# A nanobody against a PqqD family protein

The target is a PqqD family protein from a Lentisphaerota bacterium.

Target sequence: MDIHYQRQVGVAARDVAGSCLLIPAGASARSVFTLNPTANHLWELLAEPQSADMLAQSLAESYRIGIDRARRDVAIFLSEMQARGLIKATPENGVASGAQKG

Starting nanobody, numbered sequentially along the chain: QVKLQESGGGLVQPGESLTLSCAVSVRIRDTPPDGWYRQAPGKQREMVASITSDGTTYYLDSVKGRFTVSRDNTKNTVKLQMNSLKPEDTAIYYCNAEKSGYFLSIDYWGQGTQVTVSS

A model of the two together, with the target as the first chain:
């Protein structure tokens, strides 16, 4: 059973000096999230639904790190992003259109 | 979620004092605030005063000796005592809390409170 992740709806993104700033909709409390370069790479992939394994494979290849290290980093990334409502998770319990690509 | 609300701003004469207060909805110990920033018209926001979780303070050179930042963790408040105010202190003052993680850092900002020192 694969869980897929993607960007939460209504999160604005801006590039400032090579850093990605994320601003969620309805943020009257004025929260601003700054992604480091690794997180920005993963955020770019999340324009489309991605499993944790898909993210880890891309991270391992792009940064030339071991797959176990990449899995660990992706788990932390997903945990931080979910805690802040910046991504959503969609379980693959039934047929999900397009979820099997990539 | 952290929410910040400033109060205590207003219009004062040069040499007078104001106390700004920032109410924080989350315990400061777990999400220690950075302190206070200000933004004057046409200028970039600048750090004015900050206070670490262990109580160490930092100040902008132009306010050092006149401003004092303090925190009461039991009340989830951060205060800025502003003495000997000058016209150049005129700005919107914001309190800020920063939380860093491995992959993202989070800045929480209040709505701001106007401080105007007449010329």
């Amino acid at each position: 059973m694969d869980i897929h992740y993607q960007r939460q709806v209504g999160v604005a993104a801006r590039d400032v000096a090579g850093s990605c700033l994320l601003i969620p909709a309805g943020a009257s409390a004025r929260s601003v999230f700054t992604l480091n370069p690794t997180a920005n790479h993963l955020w770019e992939l999340l324009a489309e639904p991605q499993s944790a394994d898909m993210l880890a494979q891309s991270l391992a290849e792009s940064y030339r790190i071991g797959i176990d290290r990449a899995r660990r980093d992706v788990a932390i990334f997903l945990s931080e992003m979910q805690a802040r409502g910046l991504i959503k998770a969609t379980p693959e319990n039934g047929v999900a259109s397009g979820a099997q690509k990539g | 979620q952290v929410k910040l609300q400033e109060s205590g701003g207003g219009l004062v004469q040069p040499g007078e004092s104001l106390t700004l207060s920032c109410a924080v909805s989350v315990r400061i110990r777990d999400t220690p605030p950075d302190g206070w920033y200000r933004q004057a018209p046409g200028k970039q926001r600048e750090m004015v005063a900050s206070i670490t979780s262990d109580g160490t303070t930092y100040y902008l050179d132009s306010v050092k000796g006149r401003f004092t930042v303090s925190r009461d963790n039991t009340k989830n408040t951060v205060k800025l005592q502003m003495n000997s105010l000058k016209p150049e202190d005129t700005a919107i003052y914001y309190c800020n809390a920063e939380k860093s993680g491995y992959f993202l850092s989070i800045d929480y900002w209040g709505q701001g409170t106007q401080v105007t020192v007449s010329s």

All structures and binding outcomes here are predicted from computer models of the complex, and none is measured.

## CDR3 and the target's helices

The first variant carries K99Q, Y102A and L104P, and the predicted effect is negative. In the starting binder, Lys99 sits near the target's like-charged Arg84, Tyr102 rests on Ile76, and Leu104 touches Phe33 and Leu35 while its backbone hydrogen-bonds to Glu80. The variant has no reliable pose. Alanine removes bulk and proline lacks a backbone NH, so either could outweigh any relief of charge repulsion.

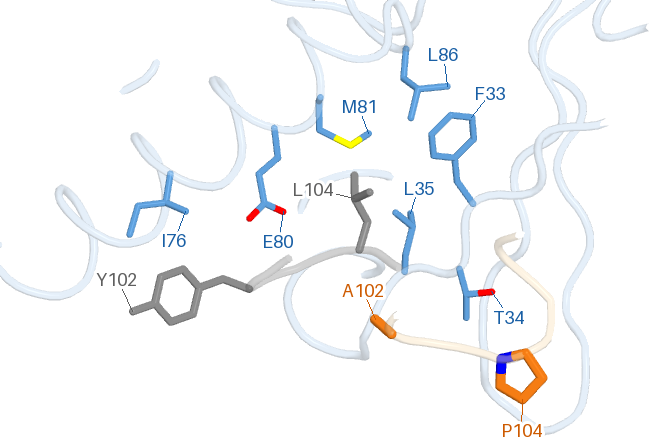
L104P and Y102A, overlaid on the earlier pose near Phe33, Leu35, Ile76 and Glu80, with old side chains gray, new ones orange and target residues blue. In every panel, a dashed line is a polar contact in that particular model; the description keeps to bonds found in a majority of the models.

Combining K99W with L104K has a strongly negative predicted effect. No dependable pose emerges. Lysine brings a charge where leucine met the target's nonpolar Phe33 and Leu35, a plausible cost, though the bulky tryptophan may also contribute.

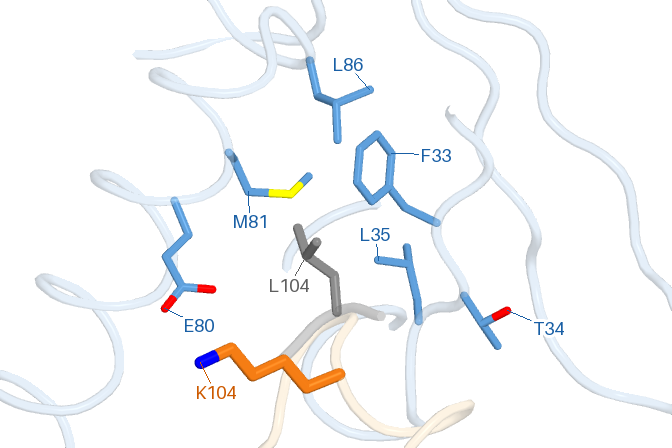
L104K beside the target's Phe33, Leu35 and Met81.

For K99Q with G101L, the predicted effect is positive. Neutral Gln99 only grazes the target's Arg84, and Leu101 lies against Glu80, which glycine hardly reached. Less repulsion and added packing could both help, even though the binder's Leu104 loses contact with Phe33. This variant becomes the current lead.

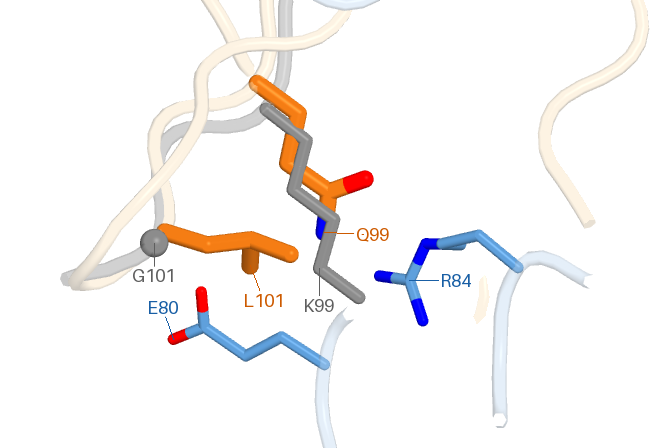
G101L and K99Q with the target's Glu80 and Arg84.

L104R and I106Y together give a strongly negative prediction. In the current lead, Leu104 meets the target's Leu35 and Met81, while Ile106 lies against Phe33 and Arg84. The variant cannot be placed with confidence, perhaps because a charge and a large ring fit poorly where aliphatic side chains sat.

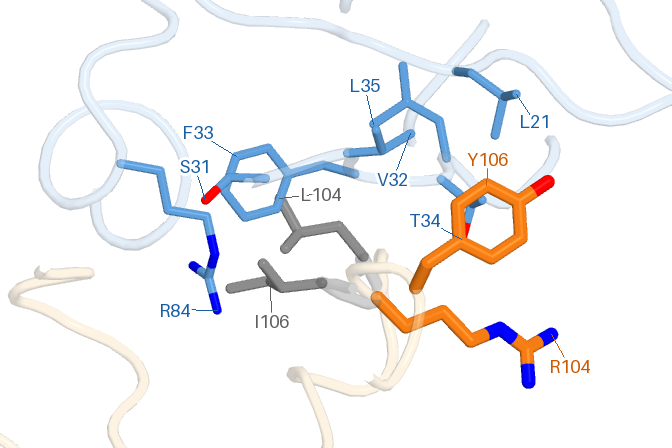
L104R and I106Y near the target's Phe33, Leu35 and Arg84.

The next variant combines L101Y, Y102L and F103L, with a strongly negative predicted effect. The binder's Phe103 normally nestles among the target's helical residues Thr38, Ala39, Asp73, Ile76, Phe77 and Glu80. Leucine may fill that pocket less well, but its neighbors change too, and the pose is uncertain.

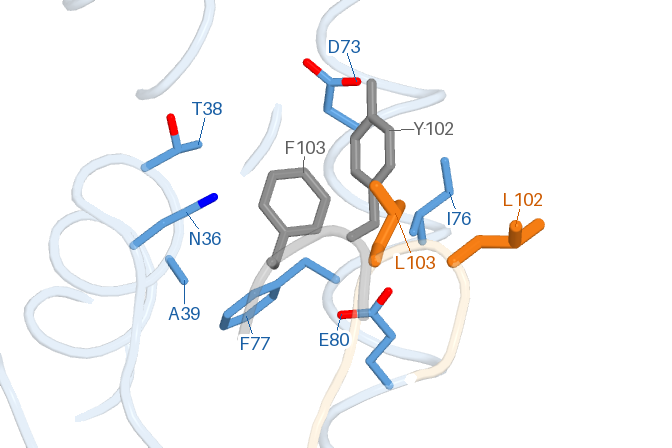
F103L and Y102L, overlaid on the earlier pose near Thr38, Ile76, Phe77 and Glu80.

With T31D and Y102R, the predicted effect is positive. Arg102 preserves tyrosine's contact with the target's Ile76 and the backbone hydrogen bonds to Asn36 and Glu80, and adds a salt bridge to Asp73. A long, positive side chain plausibly suits this acidic helix. Position 31 in CDR1 has no lasting target contact before or after, although an indirect contribution remains possible. Both mutations join the current lead.

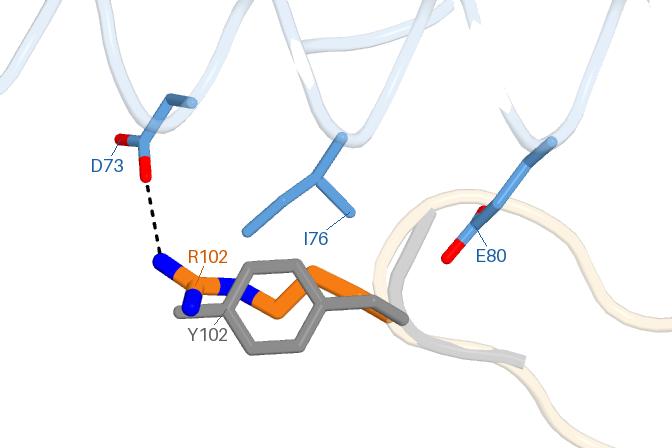
Y102R with the target's Asp73, Ile76 and Glu80.

F103W plus S105T is negative in its predicted effect. Trp103 keeps the backbone hydrogen bonds and gains the target's Ala39, but no longer packs against Glu80, while the binder's Leu104 trades Met81 for Phe33. Thr105 retains serine's backbone bond to Thr34. The larger ring may be unsettling the loop, though the two mutations are not separated.

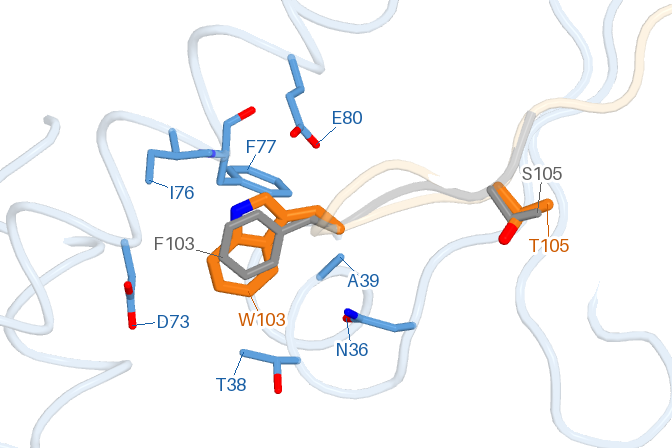
F103W and S105T near the target's Asn36, Ala39, Phe77 and Glu80.

Pairing R102K with L104P produces a strongly negative prediction. Lysine keeps the charge that faced the target's Asp73, but proline replaces the leucine touching Glu80 and Met81 and constrains the backbone. As in the earlier Pro104 variant, no trustworthy pose results.

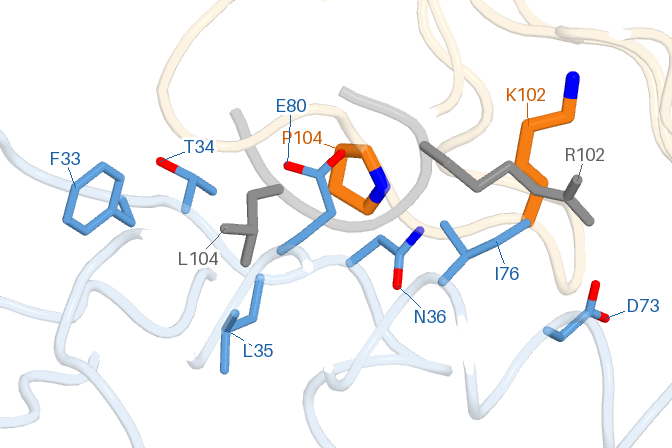
L104P and R102K near the target's Leu35, Asp73 and Glu80.

The predicted effect of L101S, R102Y, F103I and Y108F is strongly negative. These mutations shorten the side chain on the target's Glu80, remove the charge facing Asp73, take the ring out of the pocket and delete a hydroxyl from the residue touching Ser31. Without a credible pose, their costs cannot be told apart.

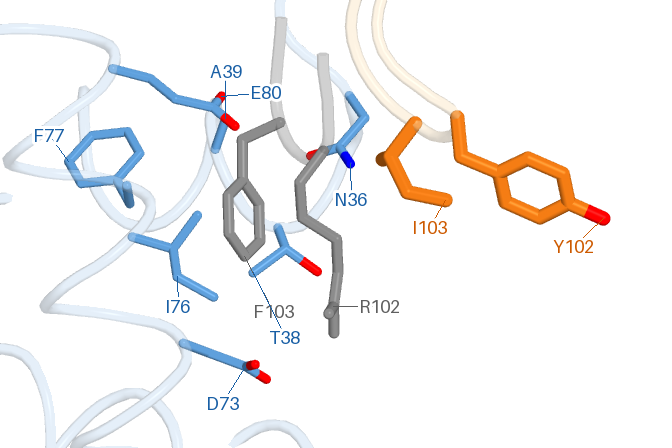
F103I and R102Y, overlaid on the earlier pose near Asp73, Ile76, Phe77 and Glu80.

## CDR3 along the target's strand

A variant with L101S, F103E, S105I and Y108W has a strongly negative predicted effect. In the current lead, Ser105 pairs backbone to backbone with the target's Thr34, and Tyr108 touches Ser31. The variant's placement is unreliable. Glu103 is a natural suspect, since it puts an acid in a partly nonpolar pocket flanked by Asp73 and Glu80.

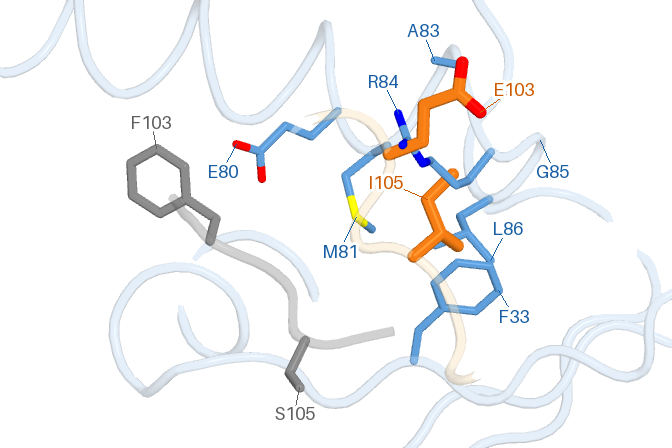
F103E and S105I, overlaid on the earlier pose, with the target's Phe33, Glu80 and Arg84.

For L101I and S105L, the prediction is strongly negative. Isoleucine changes the branching of the side chain against the target's Glu80, and leucine adds nonpolar bulk opposite Thr34. No convincing pose remains, and the earlier contacts do not explain so large a loss.

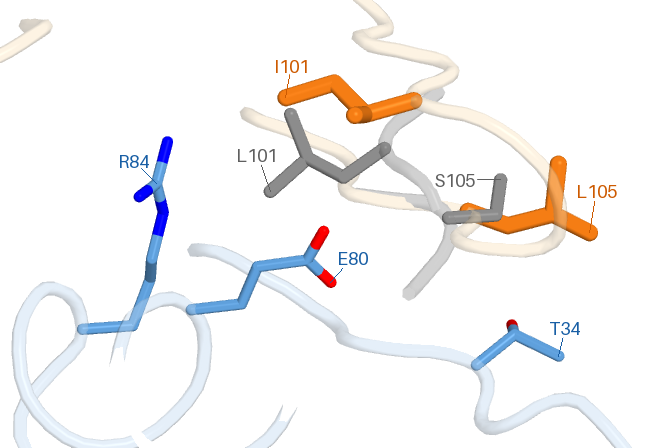
S105L and L101I, overlaid on the earlier pose near Thr34, Glu80 and Arg84.

Q99H, S105A and D107G together have a strongly negative predicted effect. Gln99 scarcely reaches the target's Arg84, but Ser105 and Asp107 form backbone bonds with Thr34 and Val32. Alanine and glycine could still make such bonds, yet both favor strands less than many residues do. A loosened strand might explain the uncertain pose.

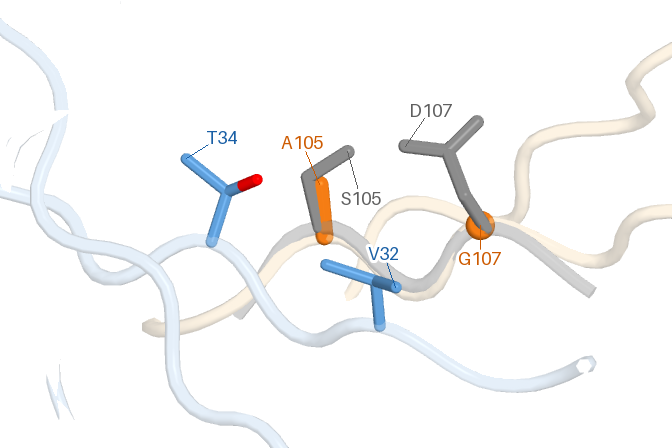
D107G and S105A with the target's Val32 and Thr34.

Introducing L101Y, S105V, I106F and Y108D makes the predicted effect strongly negative. Rings replace the aliphatic side chains on the target's Glu80 and Phe33, valine removes the hydroxyl opposite Thr34, and an acid replaces the ring on Ser31. The model settles on no clear pose, and no single cause stands out.

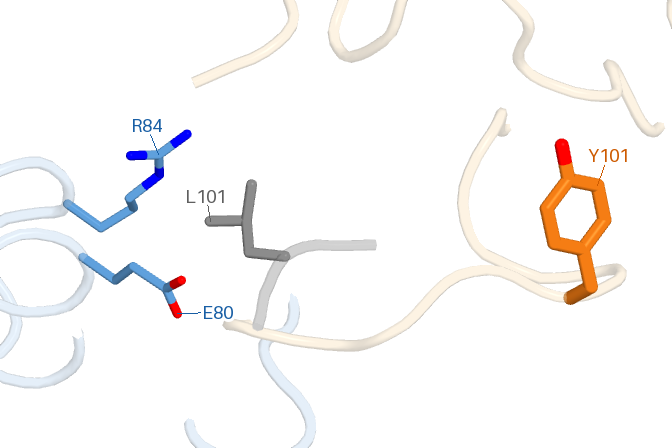
L101Y, overlaid on the earlier pose near Glu80 and Arg84.

E98Q, S100R and S105T yield a positive predicted effect. Thr105 keeps the backbone bond to the target's Thr34, while positions 98 and 100 stay without stable contacts, so the contacts do not explain the gain. Threonine favors strands and retains a hydroxyl, and a more positive loop may suit the acidic helix. Since S105T also appeared in the unfavorable Trp103 variant, it cannot be credited alone. All three mutations enter the current lead.

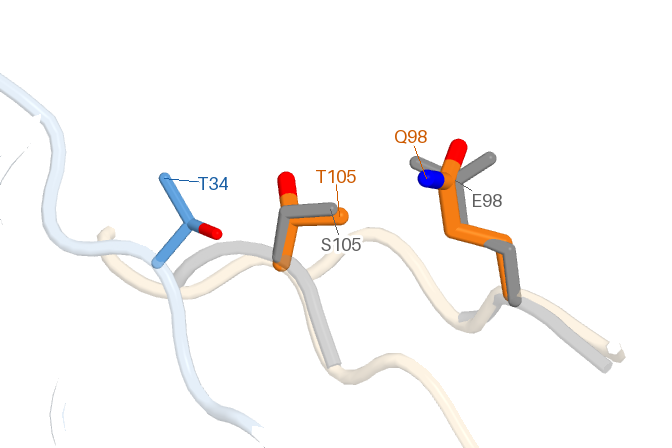
S105T and E98Q with the target's Thr34.

## The helical pocket and the surrounding loops

With L101R, F103L, L104W and I106L, the predicted effect is strongly negative. Arg101 gains a salt bridge to the target's Glu80, but Leu103 loses Ala39, Ile76, Phe77 and Glu80. Trp104 reaches Ile76 and Phe77 while giving up Met81, and Leu106 loses Arg84. The binder's Arg102 leaves Ile76, and the backbone bonds from positions 102 to 104 to Glu80 disappear. The new salt bridge apparently cannot offset this rearrangement.

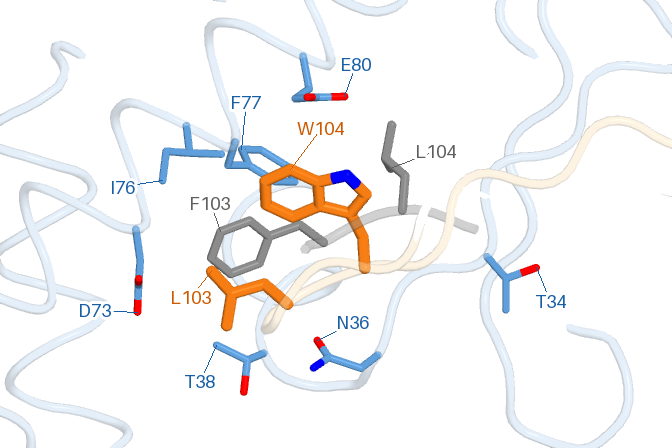
F103L and L104W near the target's Thr38, Ile76, Phe77 and Glu80.

The combination L101I, R102K and F103L also carries a strongly negative prediction. Each swap looks conservative, but together they reshape the side chains against the target's Glu80, Asp73 and Phe77, leaving no secure pose. The result fits a need for the Phe103 ring without isolating it.

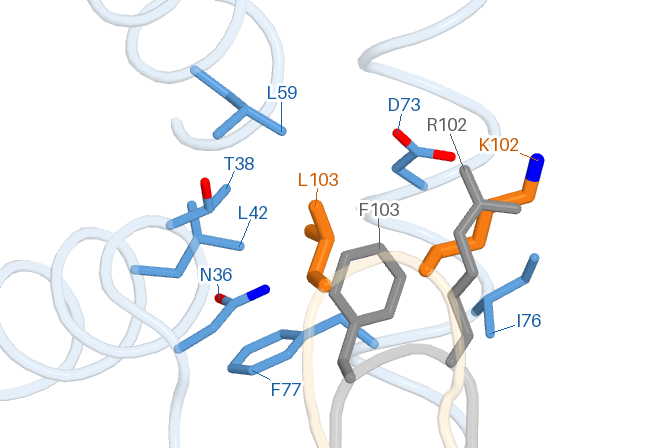
F103L and R102K near the target's Thr38, Asp73, Ile76 and Phe77.

For R29P, P32N and P33A in CDR1, with Y58I in CDR2, the predicted effect is positive. None of these binder positions touches the target consistently, before or after. Moving prolines may alter the loop's shape, but the contacts offer no explanation. This variant becomes the current lead.

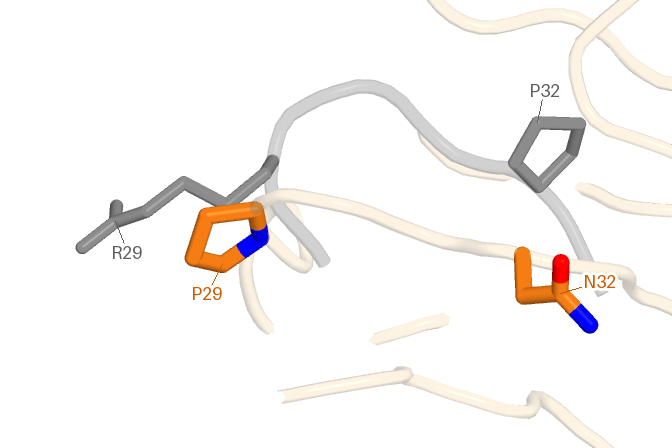
R29P and P32N, with no target residue close enough to draw.

## What the target asks of a binder

That last variant is the best design overall, with a confidently modeled interface and a large positive predicted effect relative to the start.

Final sequence: QVKLQESGGGLVQPGESLTLSCAVSVRIPDDNADGWYRQAPGKQREMVASITSDGTTIYLDSVKGRFTVSRDNTKNTVKLQMNSLKPEDTAIYYCNAQQRLRFLTIDYWGQGTQVTVSS

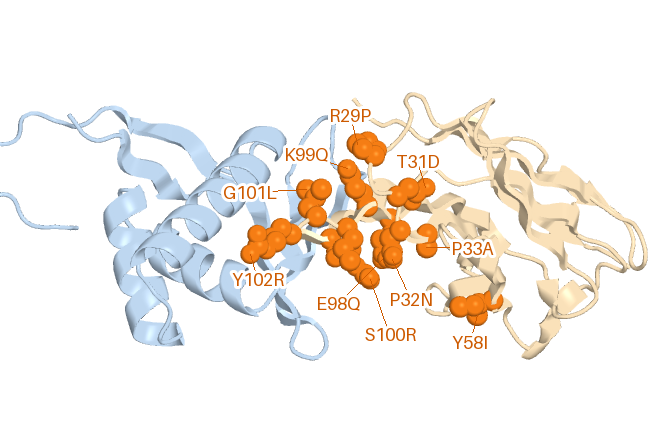
The final complex, with the target pale blue, the binder pale orange and side chains that differ from the start as orange spheres.

The predictions favor a CDR3 that seats Phe103 in the pocket around the target's Thr38, Ile76 and Phe77, with Leu104 on Leu35 and Met81, and Ile106 on Phe33 and Arg84. They also favor neutral Gln99 near Arg84, Leu101 against Glu80, and Arg102 along Ile76, although its salt bridge to Asp73 is absent from the final model.

Backbone pairing carries much of the remaining interface: the binder's Phe103, Thr105, Asp107 and Trp109 bond to the target's Asn36, Thr34, Val32 and Arg30, respectively. Alongside, Tyr108 rests on Ser31 and Gln111 on Arg30. Position 105 appears to suit a small, hydroxyl-bearing side chain.

The predictions disfavor replacing Phe103, putting charge or proline at 104, placing rings at 101 or 106, and using glycine at 107. Because every variant changes several residues, these preferences are inferences from combinations.